Q: The target is a HigA2-like helix-turn-helix domain-containing protein: MIDTQIRHTTEANGNVFADLGFAPQEAQQLKSASEQLIMNKLVLMNAVSEWIKENHLKQAEAASILGVSRPRISDIVNHKTDKFTLDALVSFVSKTGRSVQVSLV

The starting nanobody is: EVQLVESGGGLVQAGGSLRLSCAASGFLSRSDVLGWYRQAPGKQRVVVASIISDGTIIYANSVKGRFTISRDNAKNTVYLQMNSLKPEDTAVYYCARPYLSIGGISYSWGQGTQVTVSS

A model of the two together, with the target as the first chain:
Amino acid sequence: MIDTQIRHTTEANGNVFADLGFAPQEAQQLKSASEQLIMNKLVLMNAVSEWIKENHLKQAEAASILGVSRPRISDIVNHKTDKFTLDALVSFVSKTGRSVQVSLV
Amino acid sequence: EVQLVESGGGLVQAGGSLRLSCAASGFLSRSDVLGWYRQAPGKQRVVVASIISDGTIIYANSVKGRFTISRDNAKNTVYLQMNSLKPEDTAVYYCARPYLSIGGISYSWGQGTQVTVSS
């Protein structure tokens, strides 16, 4: 039986995996991987942002090319990493004319 | 090509402070993402802090409130002010520039600077 009364009691900078019962070493590894994922998203988001700047695109034009709404372009430029999966960001970079492969290892 | 050189490491007692510097040579775009990473003995290299062109700063949870990253664009230098140091902060600290390449995300790394925090 799962208790759903409090979903997230970890402070913003805590380790949610320890709260879920992972062993300390495993929880630390998962936390570090989560932080690396955020950095990887930022690199991809920065690549999209530079493409917009280099091509002098309005946000509406960029949204049309990437197949997303305007607010999603604003989210990219403003580094809202939690709004995107890594796979989505890889797709966006590919649509800018760059070839991207992301290894899970 | 960008070359990154770290300095400022050393031995310090717990509770002490150190300031790391990362000087970049060669071409470095204002829009580059720059960061500090660390590798403790026997562990993988992990992100500590990063700074983006618009001044947005991201910190790893374990250093928030104790470390401050900053950037001097005129000197092409990124700093990491490390306060309230703990033995767990002992590691080789690397400056890095992650960038997108054909094979995915790649990094330009410095040689690293050792930080040792004694109890």

A: All structures and binding changes here are computed predictions, not laboratory measurements.

Q: Trial 1 makes P98V and I105S in the binder's CDR3. P98 rests on target M39 and V43, and I105 on target N40, V43 and L44. What happens?

A: A predicted loss, with no reliable pose. Serine may strip away nonpolar packing, or the loop may need proline's rigidity.

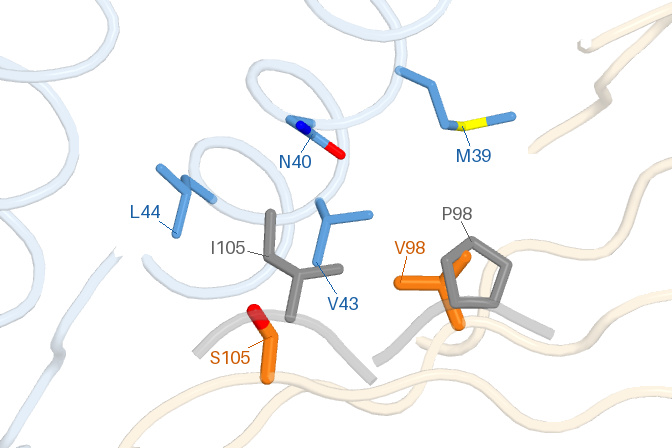
P98V and I105S are overlaid on the starting pose, old side chains gray and new orange, with target M39, V43 and L44 blue. These views use one predicted model apiece and draw its polar contacts as dashes; the text goes by what most predictions agree on, which may be fewer bonds.

Q: Trial 2 combines S31R, T56M, L100Q and I105N. Binder S31 meets target N46 and E50, T56 meets target H79, and L100 meets target L44 and V100.

A: Again a loss is predicted, and placement is uncertain. Polar amides probably suit the greasy patch around target L44 poorly.

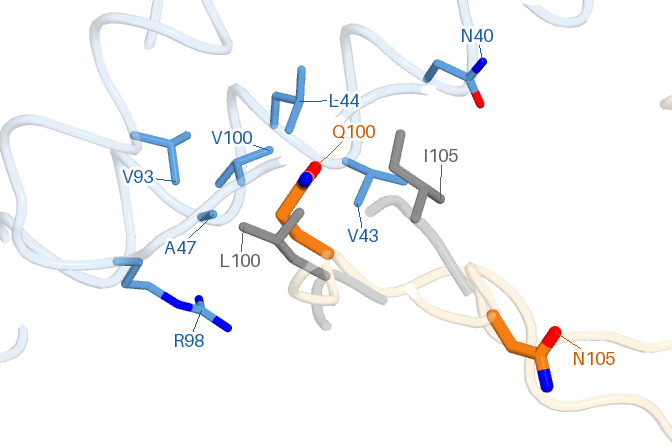
L100Q and I105N are overlaid on the starting pose near target V43 and L44.

Q: Trial 3 pairs L100Y with G104L, at a glycine that grazes target Q101.

A: The start remains the current lead after another predicted loss. Without a dependable pose, contacts cannot explain it.

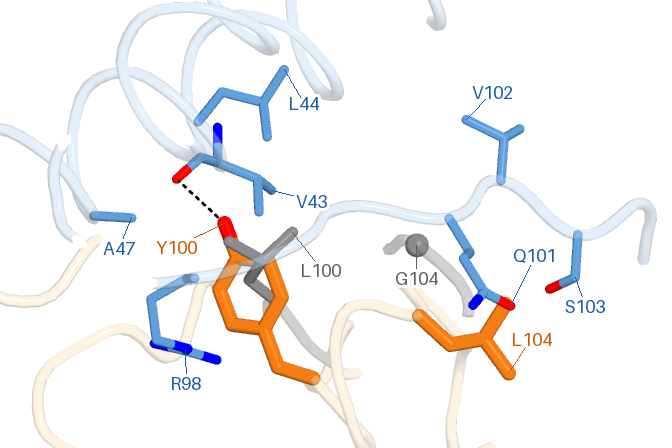
L100Y and G104L appear with target L44 and Q101.

Q: Trial 4 tries V33Y and I52R. Binder V33 touches target M39 and N46, and I52 touches target H79.

A: Predicted binding is essentially unchanged, so neither is kept. Tyrosine meets target M39 and L42, and arginine hydrogen-bonds to target N46 and H79. Lost contacts, including binder D54's bond to H79, may offset these.

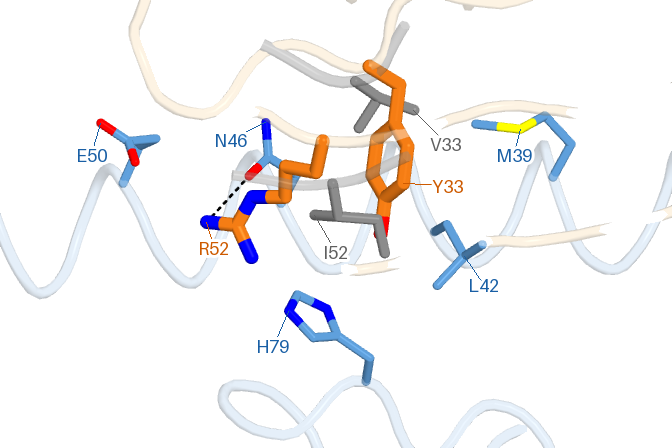
V33Y and I52R are shown with target M39, N46 and H79.

Q: Trial 5 makes I52L alongside S50G, where the CDR2 serine lies against target M39.

A: A large predicted gain makes this the current lead. The binder shifts: L52 meets target L42, S53 engages target N46 and E50, and I58 reaches target M39. Leucine's different branching, glycine's smallness or both may let CDR2 settle better.

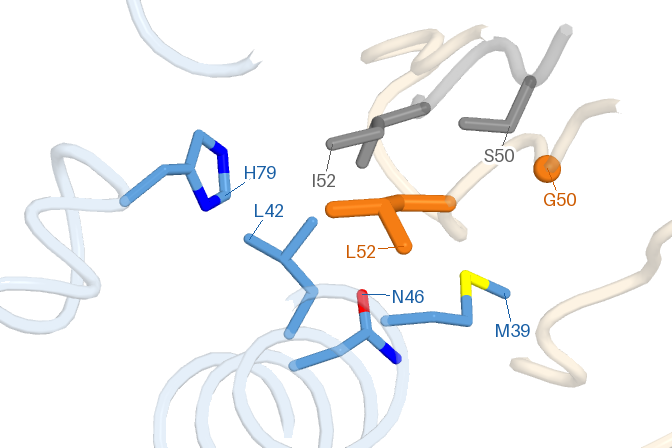
S50G and I52L appear with target M39 and L42.

Q: What about G50V and I58L in trial 6? Binder G50 only brushes target M39, while I58 sits on target M39 and L42.

A: The predicted loss is large. Both new side chains touch M39 and leucine keeps L42, but the pose moves and binder V46 leaves target S32. The contacts offer no clear cause.

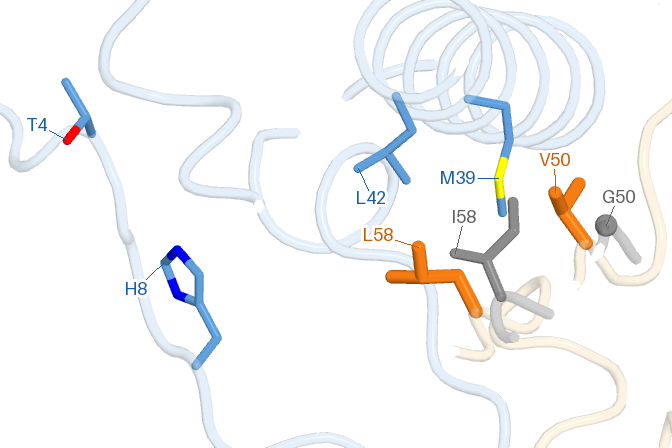
G50V and I58L are drawn with target M39 and L42.

Q: Trial 7 couples I58V with D54H, replacing a hydrogen-bond partner of target H79.

A: This also gives a large predicted loss. Histidine finds no lasting contact, valine retains only target L42, and binder S53 loses contacts with target N46 and E50. CDR2 seems to slip from its seat.

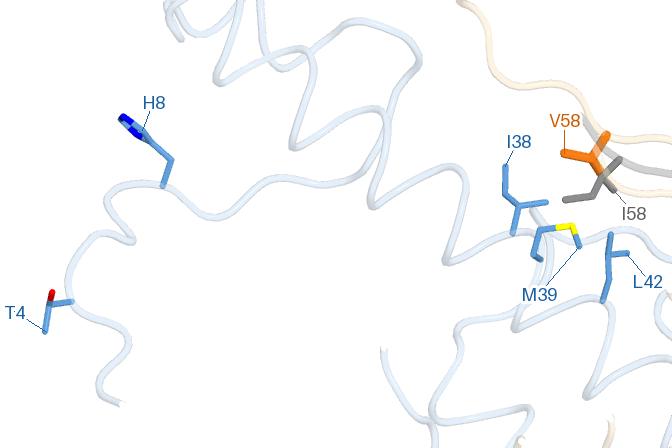
I58V is shown with target I38, M39 and L42.

Q: Trial 8 introduces S31D and L100D. In the current lead, these positions touch target E50 and V93, respectively.

A: Predicted binding falls sharply. Binder D100 forms a salt bridge with target R98, but D31 sits near target E50, and binder I105 leaves target V43. Charge repulsion and lost nonpolar packing plausibly outweigh the bridge.

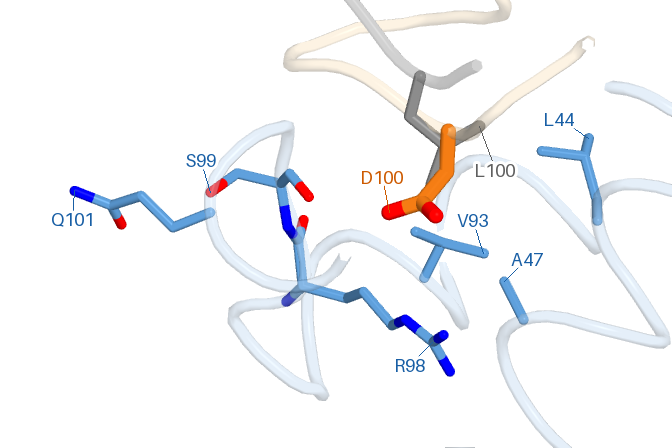
L100D appears with target L44, V93 and R98.

Q: Trial 9 makes D54A and T56Y. Both original residues hydrogen-bond to target H79.

A: It is a predicted loss. Tyrosine lies against target L42 and H79, while alanine has no stable partner. The missing hydrogen bonds, including binder S53's to target N46 and E50, are the likely cost.

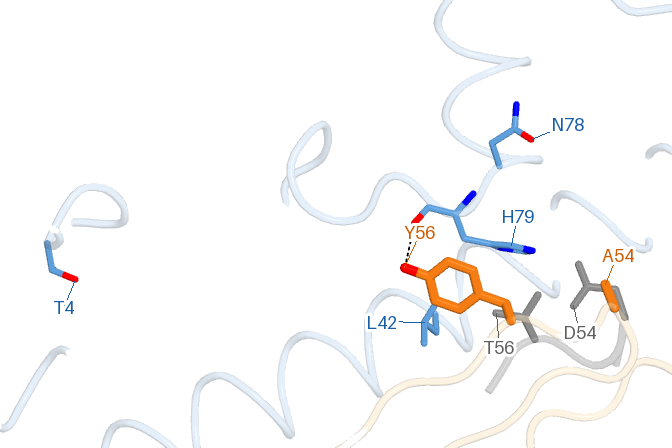
D54A and T56Y are drawn with target L42 and H79.

Q: Trial 10 combines L52G, S53D, Y59F and Y107A. Binder L52 touches target L42, S53 bonds to target N46 and E50, Y59 has no regular partner, and Y107 bonds to target Q36 and N40.

A: A large loss is predicted, with no trustworthy pose. Removing packing and hydrogen bonds while placing an acid near E50 could all contribute.

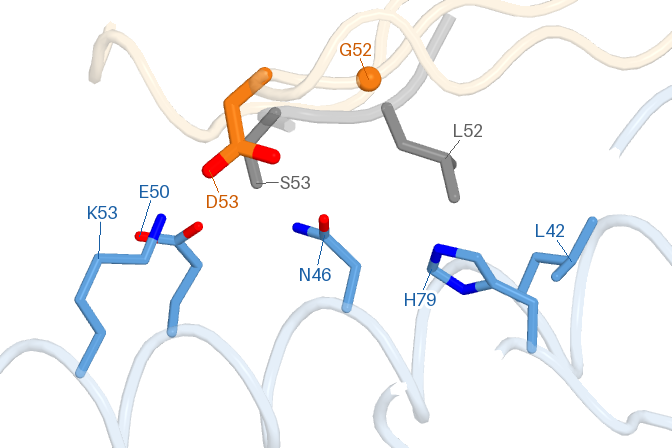
L52G and S53D are overlaid on the earlier pose near target L42, N46 and E50.

Q: Trial 11 revisits S31D, beside target E50, with Y59L at the noncontacting tyrosine.

A: The pair brings a predicted loss. Binder D31 now bridges to target R98, and binder L59 stays unengaged. The shifted pose costs binder S53 its backbone bond to target N46, which may matter more than the bridge.

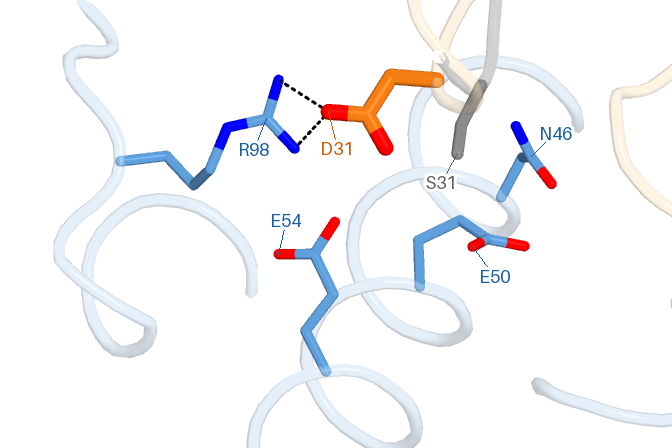
S31D appears with target E50, E54 and R98.

Q: Trial 12 makes I58W and L100Y. The isoleucine rests on target M39 and L42, the leucine on target V93.

A: Both carry forward on a predicted gain. Tryptophan spans target E35, I38 and L42, tyrosine meets target L44, and binder V33 reaches target V43. A broad ring may cover the helix better, though neither mutation is tested alone.

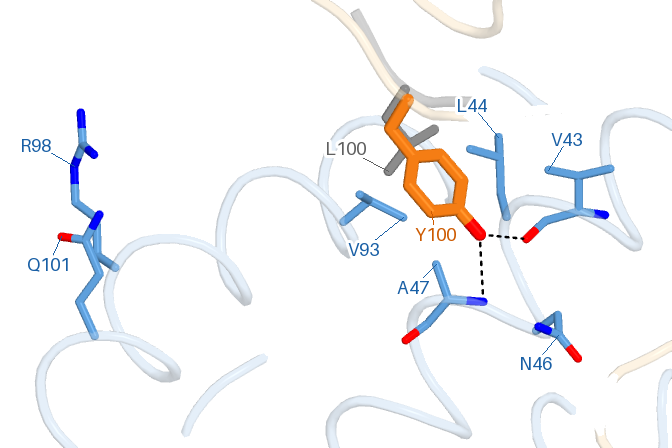
L100Y is shown with target V43, L44 and V93.

Q: Trial 13 tries S31T, G50I, Y100I and Y107H. On the target, the serine meets N46 and E50, the glycine skims M39, and the tyrosines contact L44 and the Q36/N40 pair, respectively.

A: Predicted binding holds level, and the current lead stays. Threonine keeps serine's contacts, binder I50 meets target M39 and L42, and binder I100 meets target L44 and V93. That packing may compensate for the hydrogen bonds histidine fails to make.

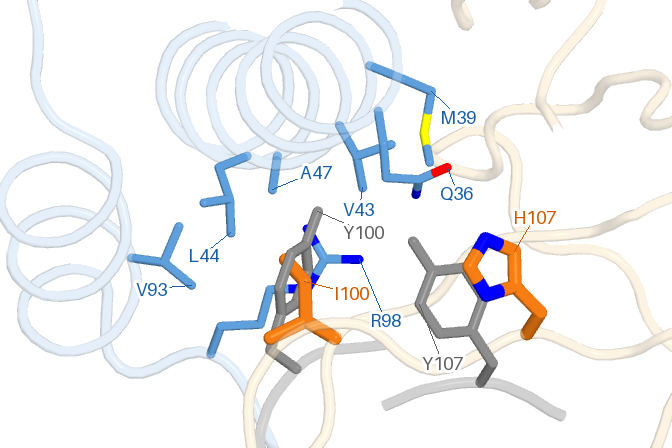
Y100I and Y107H appear with target Q36, L44 and V93.

Q: Trial 14 changes some of those same contacts with S31K, G50S and Y100L, plus W58F against target E35, I38 and L42.

A: This becomes the current lead with a predicted gain. Lysine forms a salt bridge with target E54, despite lying near positive target R98. Serine touches target M39, phenylalanine keeps tryptophan's partners, and leucine's backbone bonds to that of target Q101. The new polar contacts may help, but credit belongs to the set.

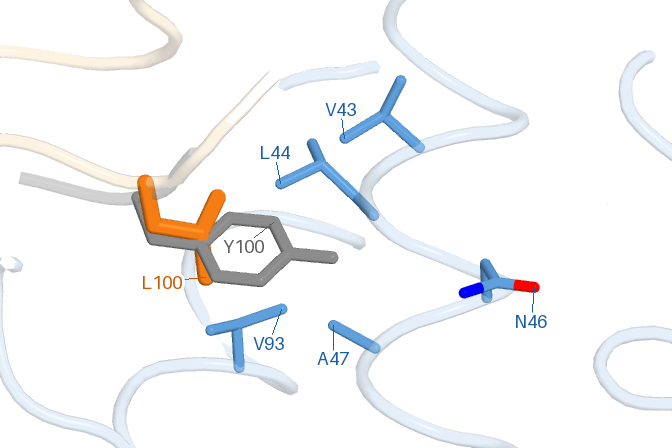
Y100L is drawn with target L44, A47 and V93.

Q: Trial 15 makes L52A and S53P. The leucine now touches target L42 and H79, and the serine bonds to target N46 and E50.

A: The prediction is a loss. Alanine loses contact, and proline merely rests on N46. Proline has neither a hydroxyl nor a backbone NH, which probably compounds the lost packing.

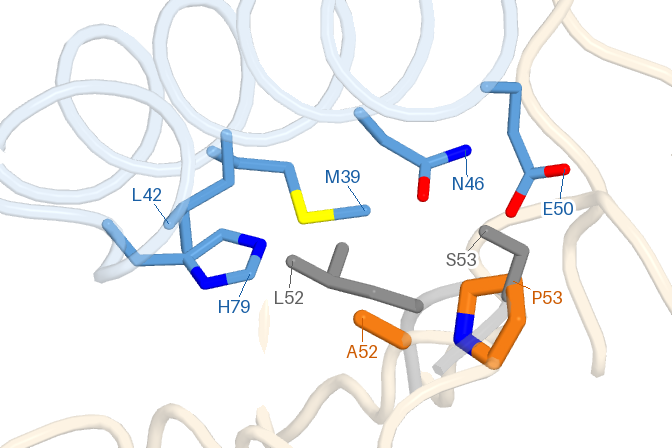
L52A and S53P appear with target L42, N46 and E50.

Q: How do S50W and Y99H fare in trial 16? The original residues touch target M39 and Q101, respectively.

A: They yield a predicted loss. Tryptophan keeps M39, histidine disengages, and binder F58 loses target E35 and I38. The bulky indole may crowd that neighboring ring.

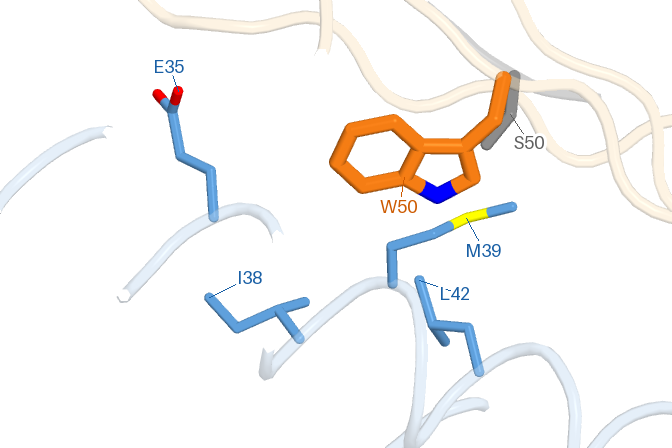
S50W is shown with target E35, I38 and M39.

Q: Trial 17 pairs Y99R, beside target Q101, with I105L, over target N40, V43 and L44.

A: Little changes in predicted binding, and neither is retained. Arginine meets target S103. The new leucine drops L44, but binder L100 picks it up, perhaps evening things out.

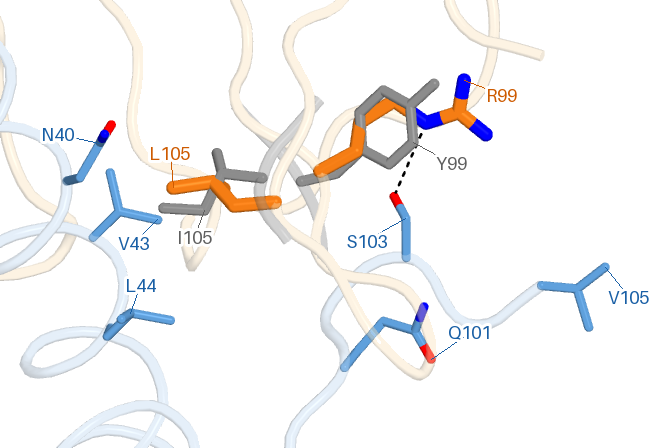
Y99R and I105L appear with target V43, L44 and S103.

Q: Trial 18 combines S53Y, R97I, Y99F and I105L. Binder R97 has no consistent partner, and the others start from the contacts just described.

A: A large predicted loss follows. Tyrosine touches target E50 without serine's hydrogen bonds, isoleucine stays unengaged, phenylalanine meets target S103, and leucine keeps only target N40. Since I105L is tolerated alongside Y99R, S53Y is a plausible but unproven cause.

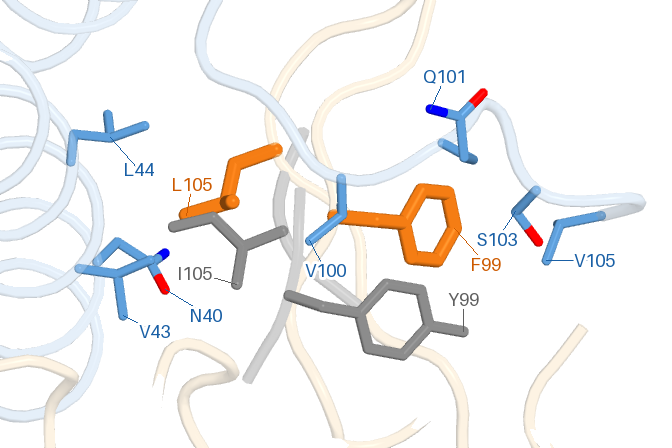
Y99F and I105L are drawn with target N40, Q101 and S103.

Q: Which design ranks highest overall?

A: The trial 14 design, a large predicted gain over the start, carries the net mutations S31K, I52L and I58F: EVQLVESGGGLVQAGGSLRLSCAASGFLSRKDVLGWYRQAPGKQRVVVASILSDGTIFYANSVKGRFTISRDNAKNTVYLQMNSLKPEDTAVYYCARPYLSIGGISYSWGQGTQVTVSS

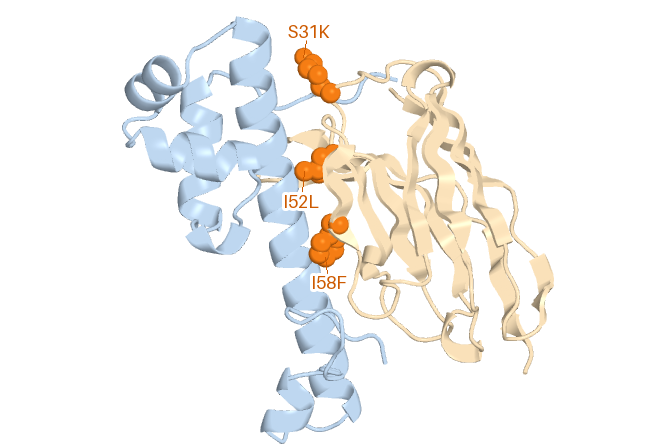
The whole complex shows the target pale blue and the binder pale orange, with S31K, I52L and I58F as orange spheres.

Q: What does this target want from a binder?

A: The predictions favor nonpolar cover for the helix bearing target I38, M39, L42, V43 and L44: leucine at binder position 52, an aromatic ring at 58, and hydrophobic side chains at 100 and 105. Around these, they favor hydrogen bonds from binder S53 to target N46 and E50, binder D54 and T56 to target H79, and binder Y107 to target Q36, plus a lysine at binder 31 facing target E54.

Binder position 50 accepts glycine, serine or isoleucine in suitable company. Avoid acids at binder 31, 53 and 100, polar replacements at 105, and shrinking 52. Because every trial combines mutations, these individual preferences remain inferences.